The starting design was a nanobody set against a GIY-YIG domain-containing protein from Chitinophagaceae, lying across a mostly helical face of the target. Structures and shifts in binding alike came from computation, and no measurement confirmed them.

Target sequence: MIYTVYILFAPQYNKHYTGFTTDLELRLKSHNEFGKDWTARYRPWKLIYTKEFDTKALAMAFEKWLKTGVGRDFVKTLPH

Starting nanobody: DVQLVESGGGLVNPGGSLRLSCAASGRNASSYDMGWFRQAPGKEREFVVAISPLGFTVDAVSLEGRFTISRDNAKNTVYLQINSLRPEDTAVYYCASYEGGDSGDYTDLDENAYWGQGTLVTVSS

Predicted structure:
């Protein structure tokens, strides 16, 4: 099972979202089309980063790390 | 409080390699995220690479993987290996420690980094 950590960017609101999933295509459609969580109010979302992991534990740990000050500095270096 | 002391800078030829060191001291220094930044003359300080206590790393995409961070927790030291050096890599390199970033969210709560004094790397042109 492959777990994908991803970062989204909402250009109109200058917002980022970090998460992980086992089905990236479906999860992106949820964020941009049919989902009802808070990310729905900031559509559209652009995918700017992915990294794959073999275990849920590693993906969760990396996602949490990206949500720290290190992640903020790293995200600034990505193509938006 | 954390104190950071960089070393290893100097003059190198294009295509060469250099290893920078950052010795950290202070309470719980091994439990912090550590990173490297650089500032070329007349430019803003930019992110280079960072490492977590668990060994996760991220690096600036524009640097094409030429910069590798590692850490030795027994010595409370992080290293920056710089390969295939280019003249545009000439800068003062700063070690940084991310403290106080216990929040897991992208928020306005950062700004709690400790910085070293920097070490100059000059790549001859």
């Amino acid at each position: 099972m492959i777990y994908t950590v991803y970062i989204l960017f909402a250009p109109q609101y200058n917002k980022h979202y970090t998460g992980f999933t086992t089905d990236l295509e479906l999860r992106l459609k949820s964020h941009n089309e049919f989902g009802k969580d808070w990310t729905a109010r900031y559509r559209p979302w652009k995918l700017i980063y992915t990294k794959e992991f073999d275990t849920k534990a590693l993906a969760m740990a990396f996602e949490k790390w990206l949500k720290t000050g290190v992640g903020r500095d790293f995200v600034k270096t990505l193509p938006h | 409080d954390v104190q950071l002391v960089e070393s290893g800078g100097g003059l190198v030829n294009p295509g060469g390699s250099l290893r920078l060191s950052c010795a950290a001291s202070g309470r719980n220094a091994s439990s912090y995220d550590m990173g490297w930044f650089r500032q070329a003359p007349g430019k803003e300080r930019e992110f280079v690479v960072a490492i977590s206590p668990l060994g996760f790393t991220v690096d600036a995409v524009s640097l094409e993987g030429r910069f590798t961070i590692s850490r030795d927790n027994a010595k409370n030291t992080v290293y920056l290996q710089i390969n295939s050096l280019r003249p545009e890599d000439t800068a003062v390199y700063y070690c940084a420690s991310y403290e106080g970033g216990d929040s897991g969210d992208y928020t306005d709560l950062d700004e709690n980094a400790y910085w070293g004094q920097g070490t100059l790397v000059t790549v001859s042109s």

Residues are numbered sequentially along each chain, without an antibody numbering scheme. The binder's CDR2 residues A50, S52, F56 and V58, together with D33 of CDR1, covered a hydrophobic patch around target W65. Framework residues F37, F47 and A60 lay along target D73, F74 and T77. From CDR3, Y98 hydrogen-bonded to target D73, while Y106 and T107 met target R72.

The first mutant combined S52Y in CDR2 with G104Y in CDR3. S52 had rested against target W65, and G104 had no lasting contact. Predicted affinity was far lower, and the complex could not be modelled with confidence. A tyrosine may be too large for the space beside W65, although the two substitutions were not separated.

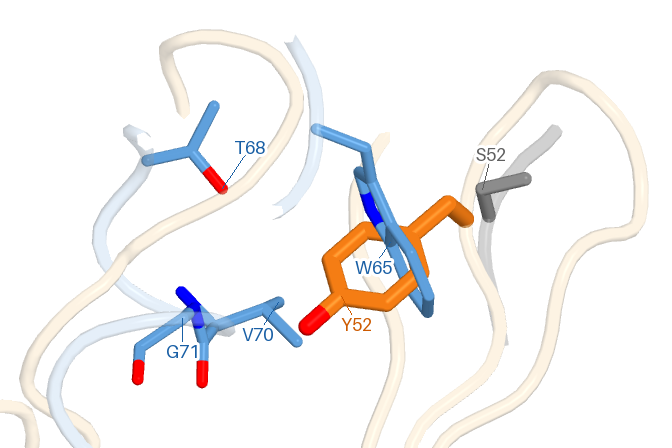
S52Y overlaid on the earlier pose near target W65, T68, V70 and G71, with the old side chain gray, the new one orange and target residues blue. In every panel, a dashed line is a polar contact in that particular model; only those that persist from model to model count as bonds in the text.

F56N replaced the CDR2 ring that lay among target F53, L58, A61, F62 and W65. The result was a large predicted loss, with no reliable binding geometry. A short polar amide probably cannot cover these nonpolar side chains, and burying it would cost hydrogen bonds to water.

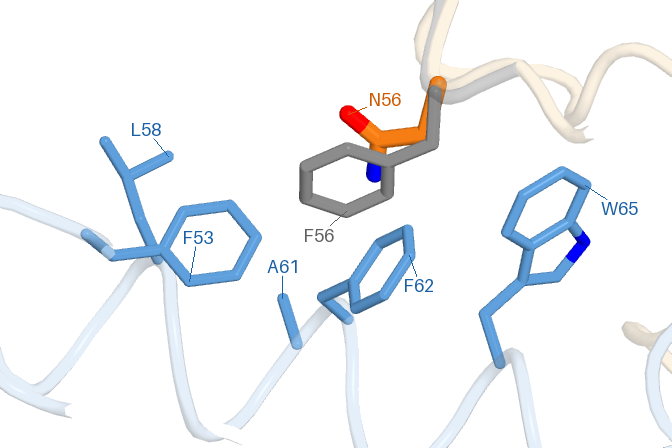
F56N overlaid on the earlier pose, with target F53, L58, A61, F62 and W65.

D33A and A50K were made together. Binder D33 had hydrogen-bonded to target W65 and touched both W65 and V70, while binder A50 sat against V70. This mutant ranked far worse, and its placement was uncertain. Alanine cannot form the side-chain hydrogen bond, and lysine brings length and charge to a hydrophobic spot, so either could have been responsible.

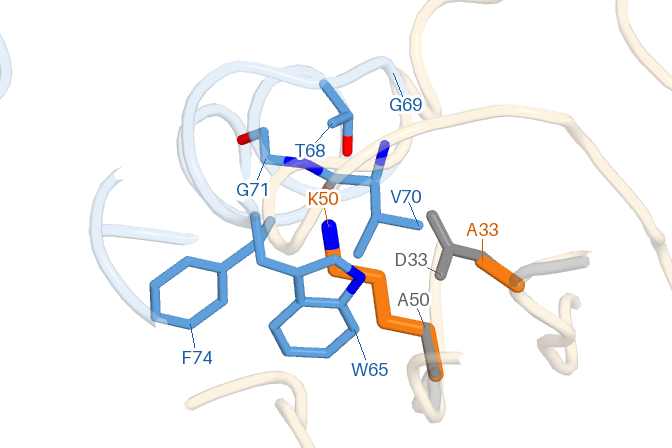
D33A and A50K overlaid on the earlier pose, with target residues including W65, V70 and F74.

T57F changed a CDR2 residue that only grazed target F62 and W65. Predicted affinity was essentially unchanged, and the substitution was not kept. The phenylalanine made the same marginal contacts, suggesting that this position points away from the patch its neighbours cover.

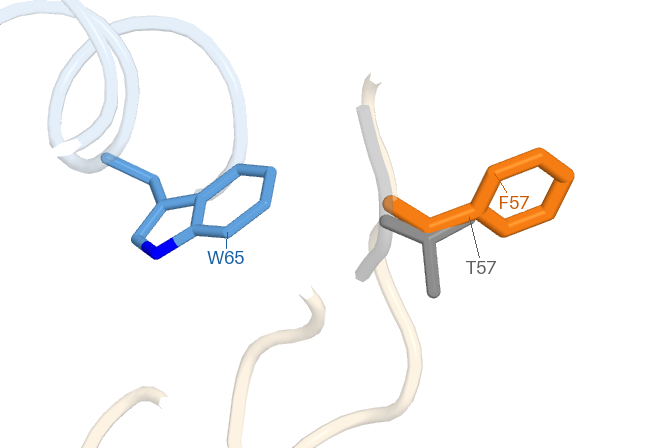
T57F beside target W65.

D105G removed a CDR3 carboxylate that had brushed target K67. The mutant ranked about level with the starting design and was set aside. The glycine came only fleetingly near target R72. Despite their opposite charges, the aspartate and lysine had apparently contributed little as a pair.

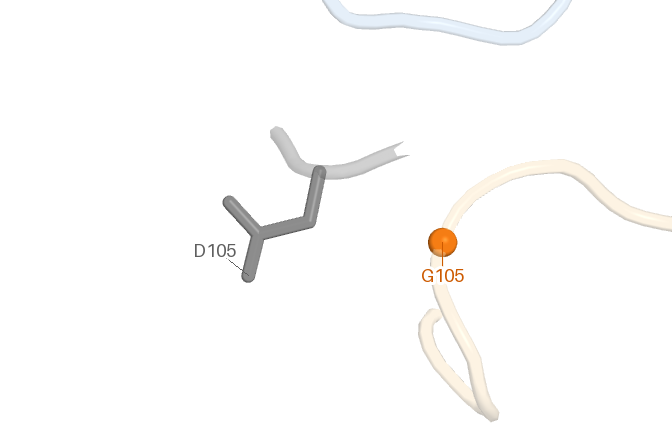
D105G, with the old binder overlaid on the new pose and no target residue close enough to draw.

F56W put a larger ring at the binder position surrounded by target F53, L58, A61, F62 and W65. It was expected to reduce affinity, though less severely than asparagine had. No dependable pose emerged. Tryptophan retains aromatic character but may fit poorly in a site that accommodates phenylalanine.

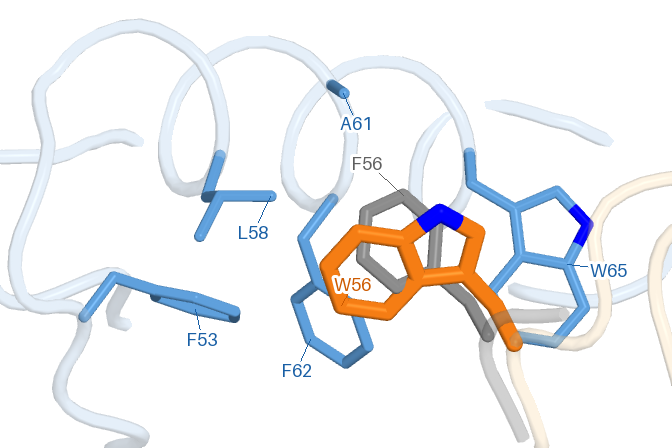
F56W among target F53, L58, A61, F62 and W65.

The next mutant paired D59E in CDR2 with Y98I in CDR3. D59 had been at the fringe of target F74 and T77, whereas Y98 lay against target G69 and V70 and hydrogen-bonded to D73. Predicted affinity was lower, and the binding mode was unresolved. Losing the tyrosine's ring and hydroxyl seems the likelier cause, but D59E may have contributed.

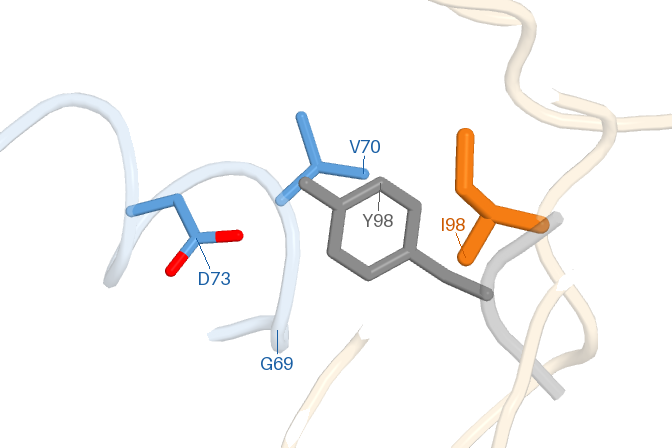
Y98I with target G69, V70 and D73.

S52V on its own exchanged the serine against target W65 for a branched, nonpolar residue. A large predicted loss followed, and the nanobody had no well-defined position on the target. Even modest extra bulk may be too much here, or the serine hydroxyl may help shape CDR2. Either explanation would also fit the earlier tyrosine mutant.

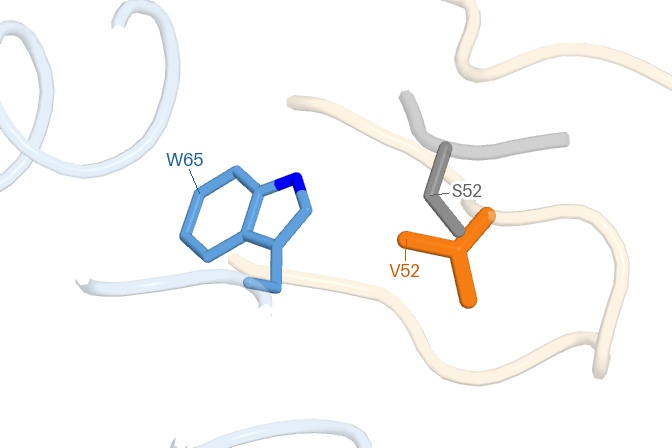
S52V next to target W65.

I51F and F56L both altered CDR2. I51 had only skimmed target W65, while F56 occupied the hydrophobic site between target F53 and W65. The pair ranked worse and gave no trustworthy pose. Leucine is nonpolar but lacks the flat ring, which may matter among aromatic neighbours. The larger residue at 51 could also have disturbed the binder's own packing.

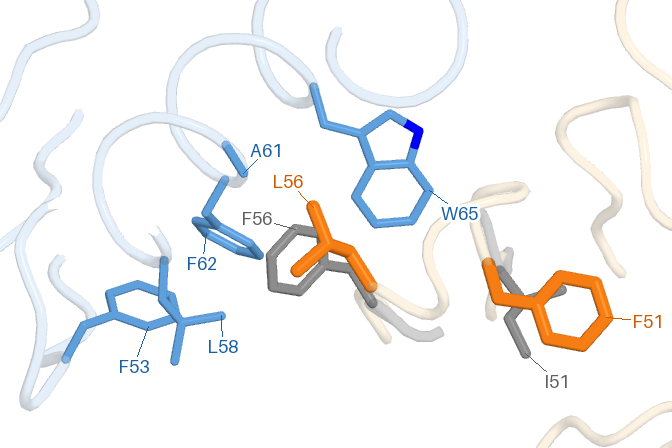
F56L and I51F, with target F53, L58, A61, F62 and W65.

F56S and T57E changed that same binder phenylalanine and the adjacent threonine, which had slight contact with target F62 and W65. Predicted affinity was much lower, with no convincing arrangement of the complex. As with asparagine, a small polar residue at 56 probably left the hydrophobic site unfilled, though the added charge at 57 was not tested separately.

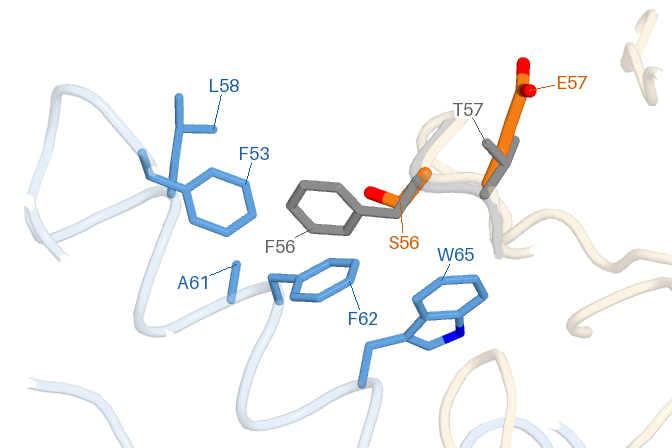
F56S and T57E overlaid on the earlier pose, with target F53, L58, A61, F62 and W65.

T107P and D108Y were neighbouring substitutions in CDR3. T107 had made a backbone hydrogen bond to target R72, and D108 had no persistent contact. The mutant brought a predicted gain and became the best design so far. P107 no longer held the target, but Y108 now lay against R72. An aromatic ring can pair favorably with arginine, and proline may have stiffened the loop, but their separate contributions were unknown.

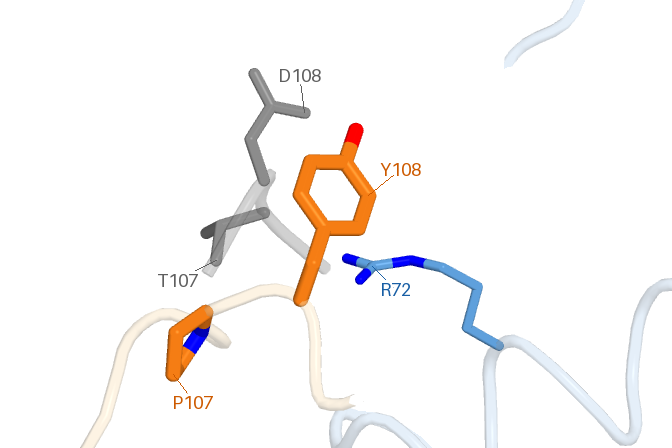
D108Y and T107P near target R72, with the old binder overlaid on the new pose.

On that background, D33V, A50H, V58I and Y98G were introduced at once. Binder D33 had met target W65 and V70, A50 had touched V70, and V58 had nestled against F62, W65 and F74. Binder Y98 had spanned target G69, V70 and D73. The combination ranked far worse and could not be placed reliably. It removed the hydrogen-bonding groups at 33 and 98 and added bulk at 50 and 58, leaving several plausible causes.

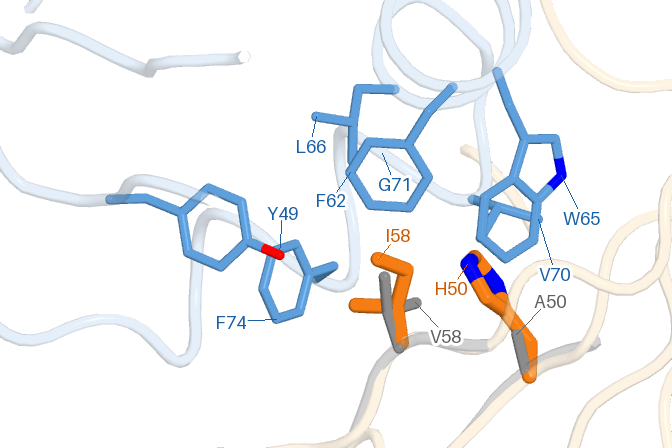
V58I and A50H overlaid on the earlier pose, with target residues including F62, W65, V70 and F74.

D33S shortened the CDR1 residue that hydrogen-bonded to target W65 and pressed against W65 and V70. Predicted affinity was higher, and the substitution was carried forward with T107P and D108Y. Serine kept the hydrogen bond while giving up the other contacts, and binder A50 now reached W65 too. A small, neutral hydroxyl probably supplies the polar partner without the cost of burying a charge. The earlier alanine and valine could not offer that bond, though both came with other substitutions.

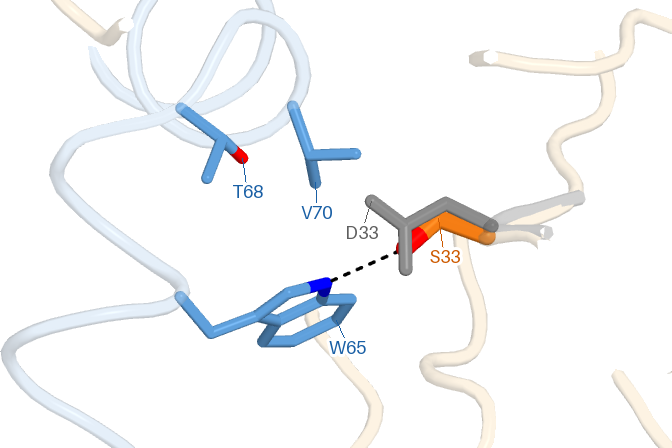
D33S with target W65, T68 and V70.

N28T in CDR1 and E111D in CDR3 changed two residues that had no regular contact with the target. The pair was expected to enhance affinity, and both joined the best design so far. Neither new residue made a steady contact in this mutant, so the contacts did not explain the gain.

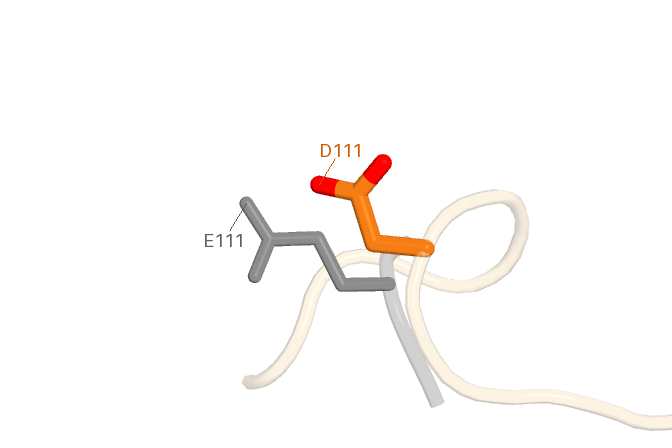
E111D, with no target residue close enough to draw.

A50K was then combined with V58F. Binder A50 had been touching target W65 and V70, and binder V58 had lain against F62, W65 and F74. This gave a large predicted loss and left the pose in doubt. Both substitutions enlarge side chains in the middle of the interface, so crowding is a reasonable inference. Every mutant with a larger residue at either position had ranked far worse, although none tested one alone.

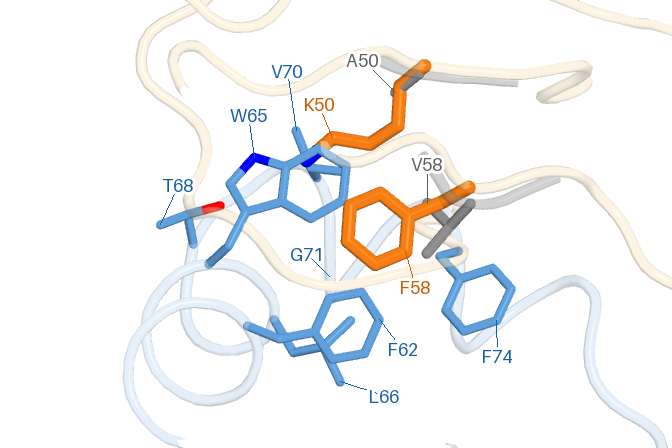
V58F and A50K overlaid on the earlier pose, with target residues including F62, W65, V70 and F74.

S33Y and S52N replaced two binder serines beside target W65, the first hydrogen-bonded to it and the second resting against it. Predicted affinity was far lower, and no clear binding mode remained. Both replacements can still form hydrogen bonds, which suggests that polarity is insufficient when the side chain outgrows the space.

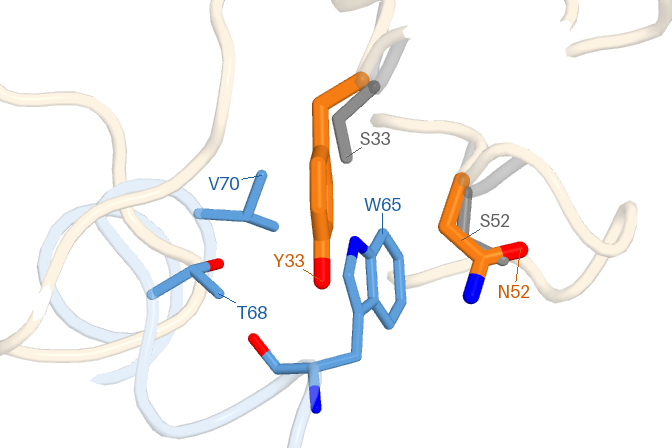
S33Y and S52N overlaid on the earlier pose, with target W65, T68 and V70.

Another mutant carried A29V and Y32N in CDR1 with L109G and A113V in CDR3. None of the original residues had touched the target consistently. It ranked better than the best design so far, and all four substitutions were kept. The new residues also stayed out of steady contact. An effect on loop shape is possible, but the interface offered no direct explanation.

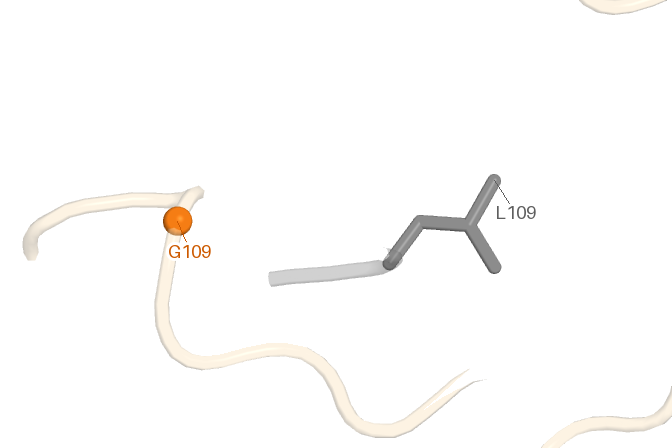
L109G, with the old binder overlaid on the new pose and no target residue close enough to draw.

That mutant was the best design overall, with much higher predicted affinity than the start and a confidently modelled interface. It carried N28T, A29V, Y32N, D33S, T107P, D108Y, L109G, E111D and A113V. In its model, binder Y108 contacted target R72 and V75, Y106 hydrogen-bonded to the backbone of target N14, and D111 now touched target G69.

Final nanobody: DVQLVESGGGLVNPGGSLRLSCAASGRTVSSNSMGWFRQAPGKEREFVVAISPLGFTVDAVSLEGRFTISRDNAKNTVYLQINSLRPEDTAVYYCASYEGGDSGDYPYGDDNVYWGQGTLVTVSS

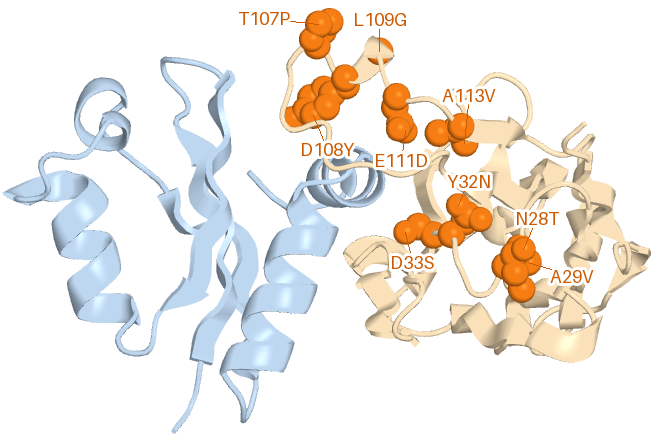
The whole final complex, with the target pale blue, the binder pale orange and side chains that differ from the start shown as orange spheres.

For this target, the predictions favor a close fit around W65 and its hydrophobic neighbours. On the binder, they favor phenylalanine at 56, serine at 52 and a small, neutral hydrogen-bonding residue at 33. Less directly, they support compact nonpolar residues at 50 and 58 and tyrosine at 98 to reach target D73. Framework F37, F47 and A60 contacted the target from D73 to T77 in both the starting and final models but were never varied. Tyrosine at 108, introduced with proline at 107, appears to suit target R72, while binder positions 57 and 105 were indifferent to the substitutions tried. The predictions argue against polar or differently shaped residues at 56, stripping the ring from 98, and adding bulk or buried charge beside target W65 and V70.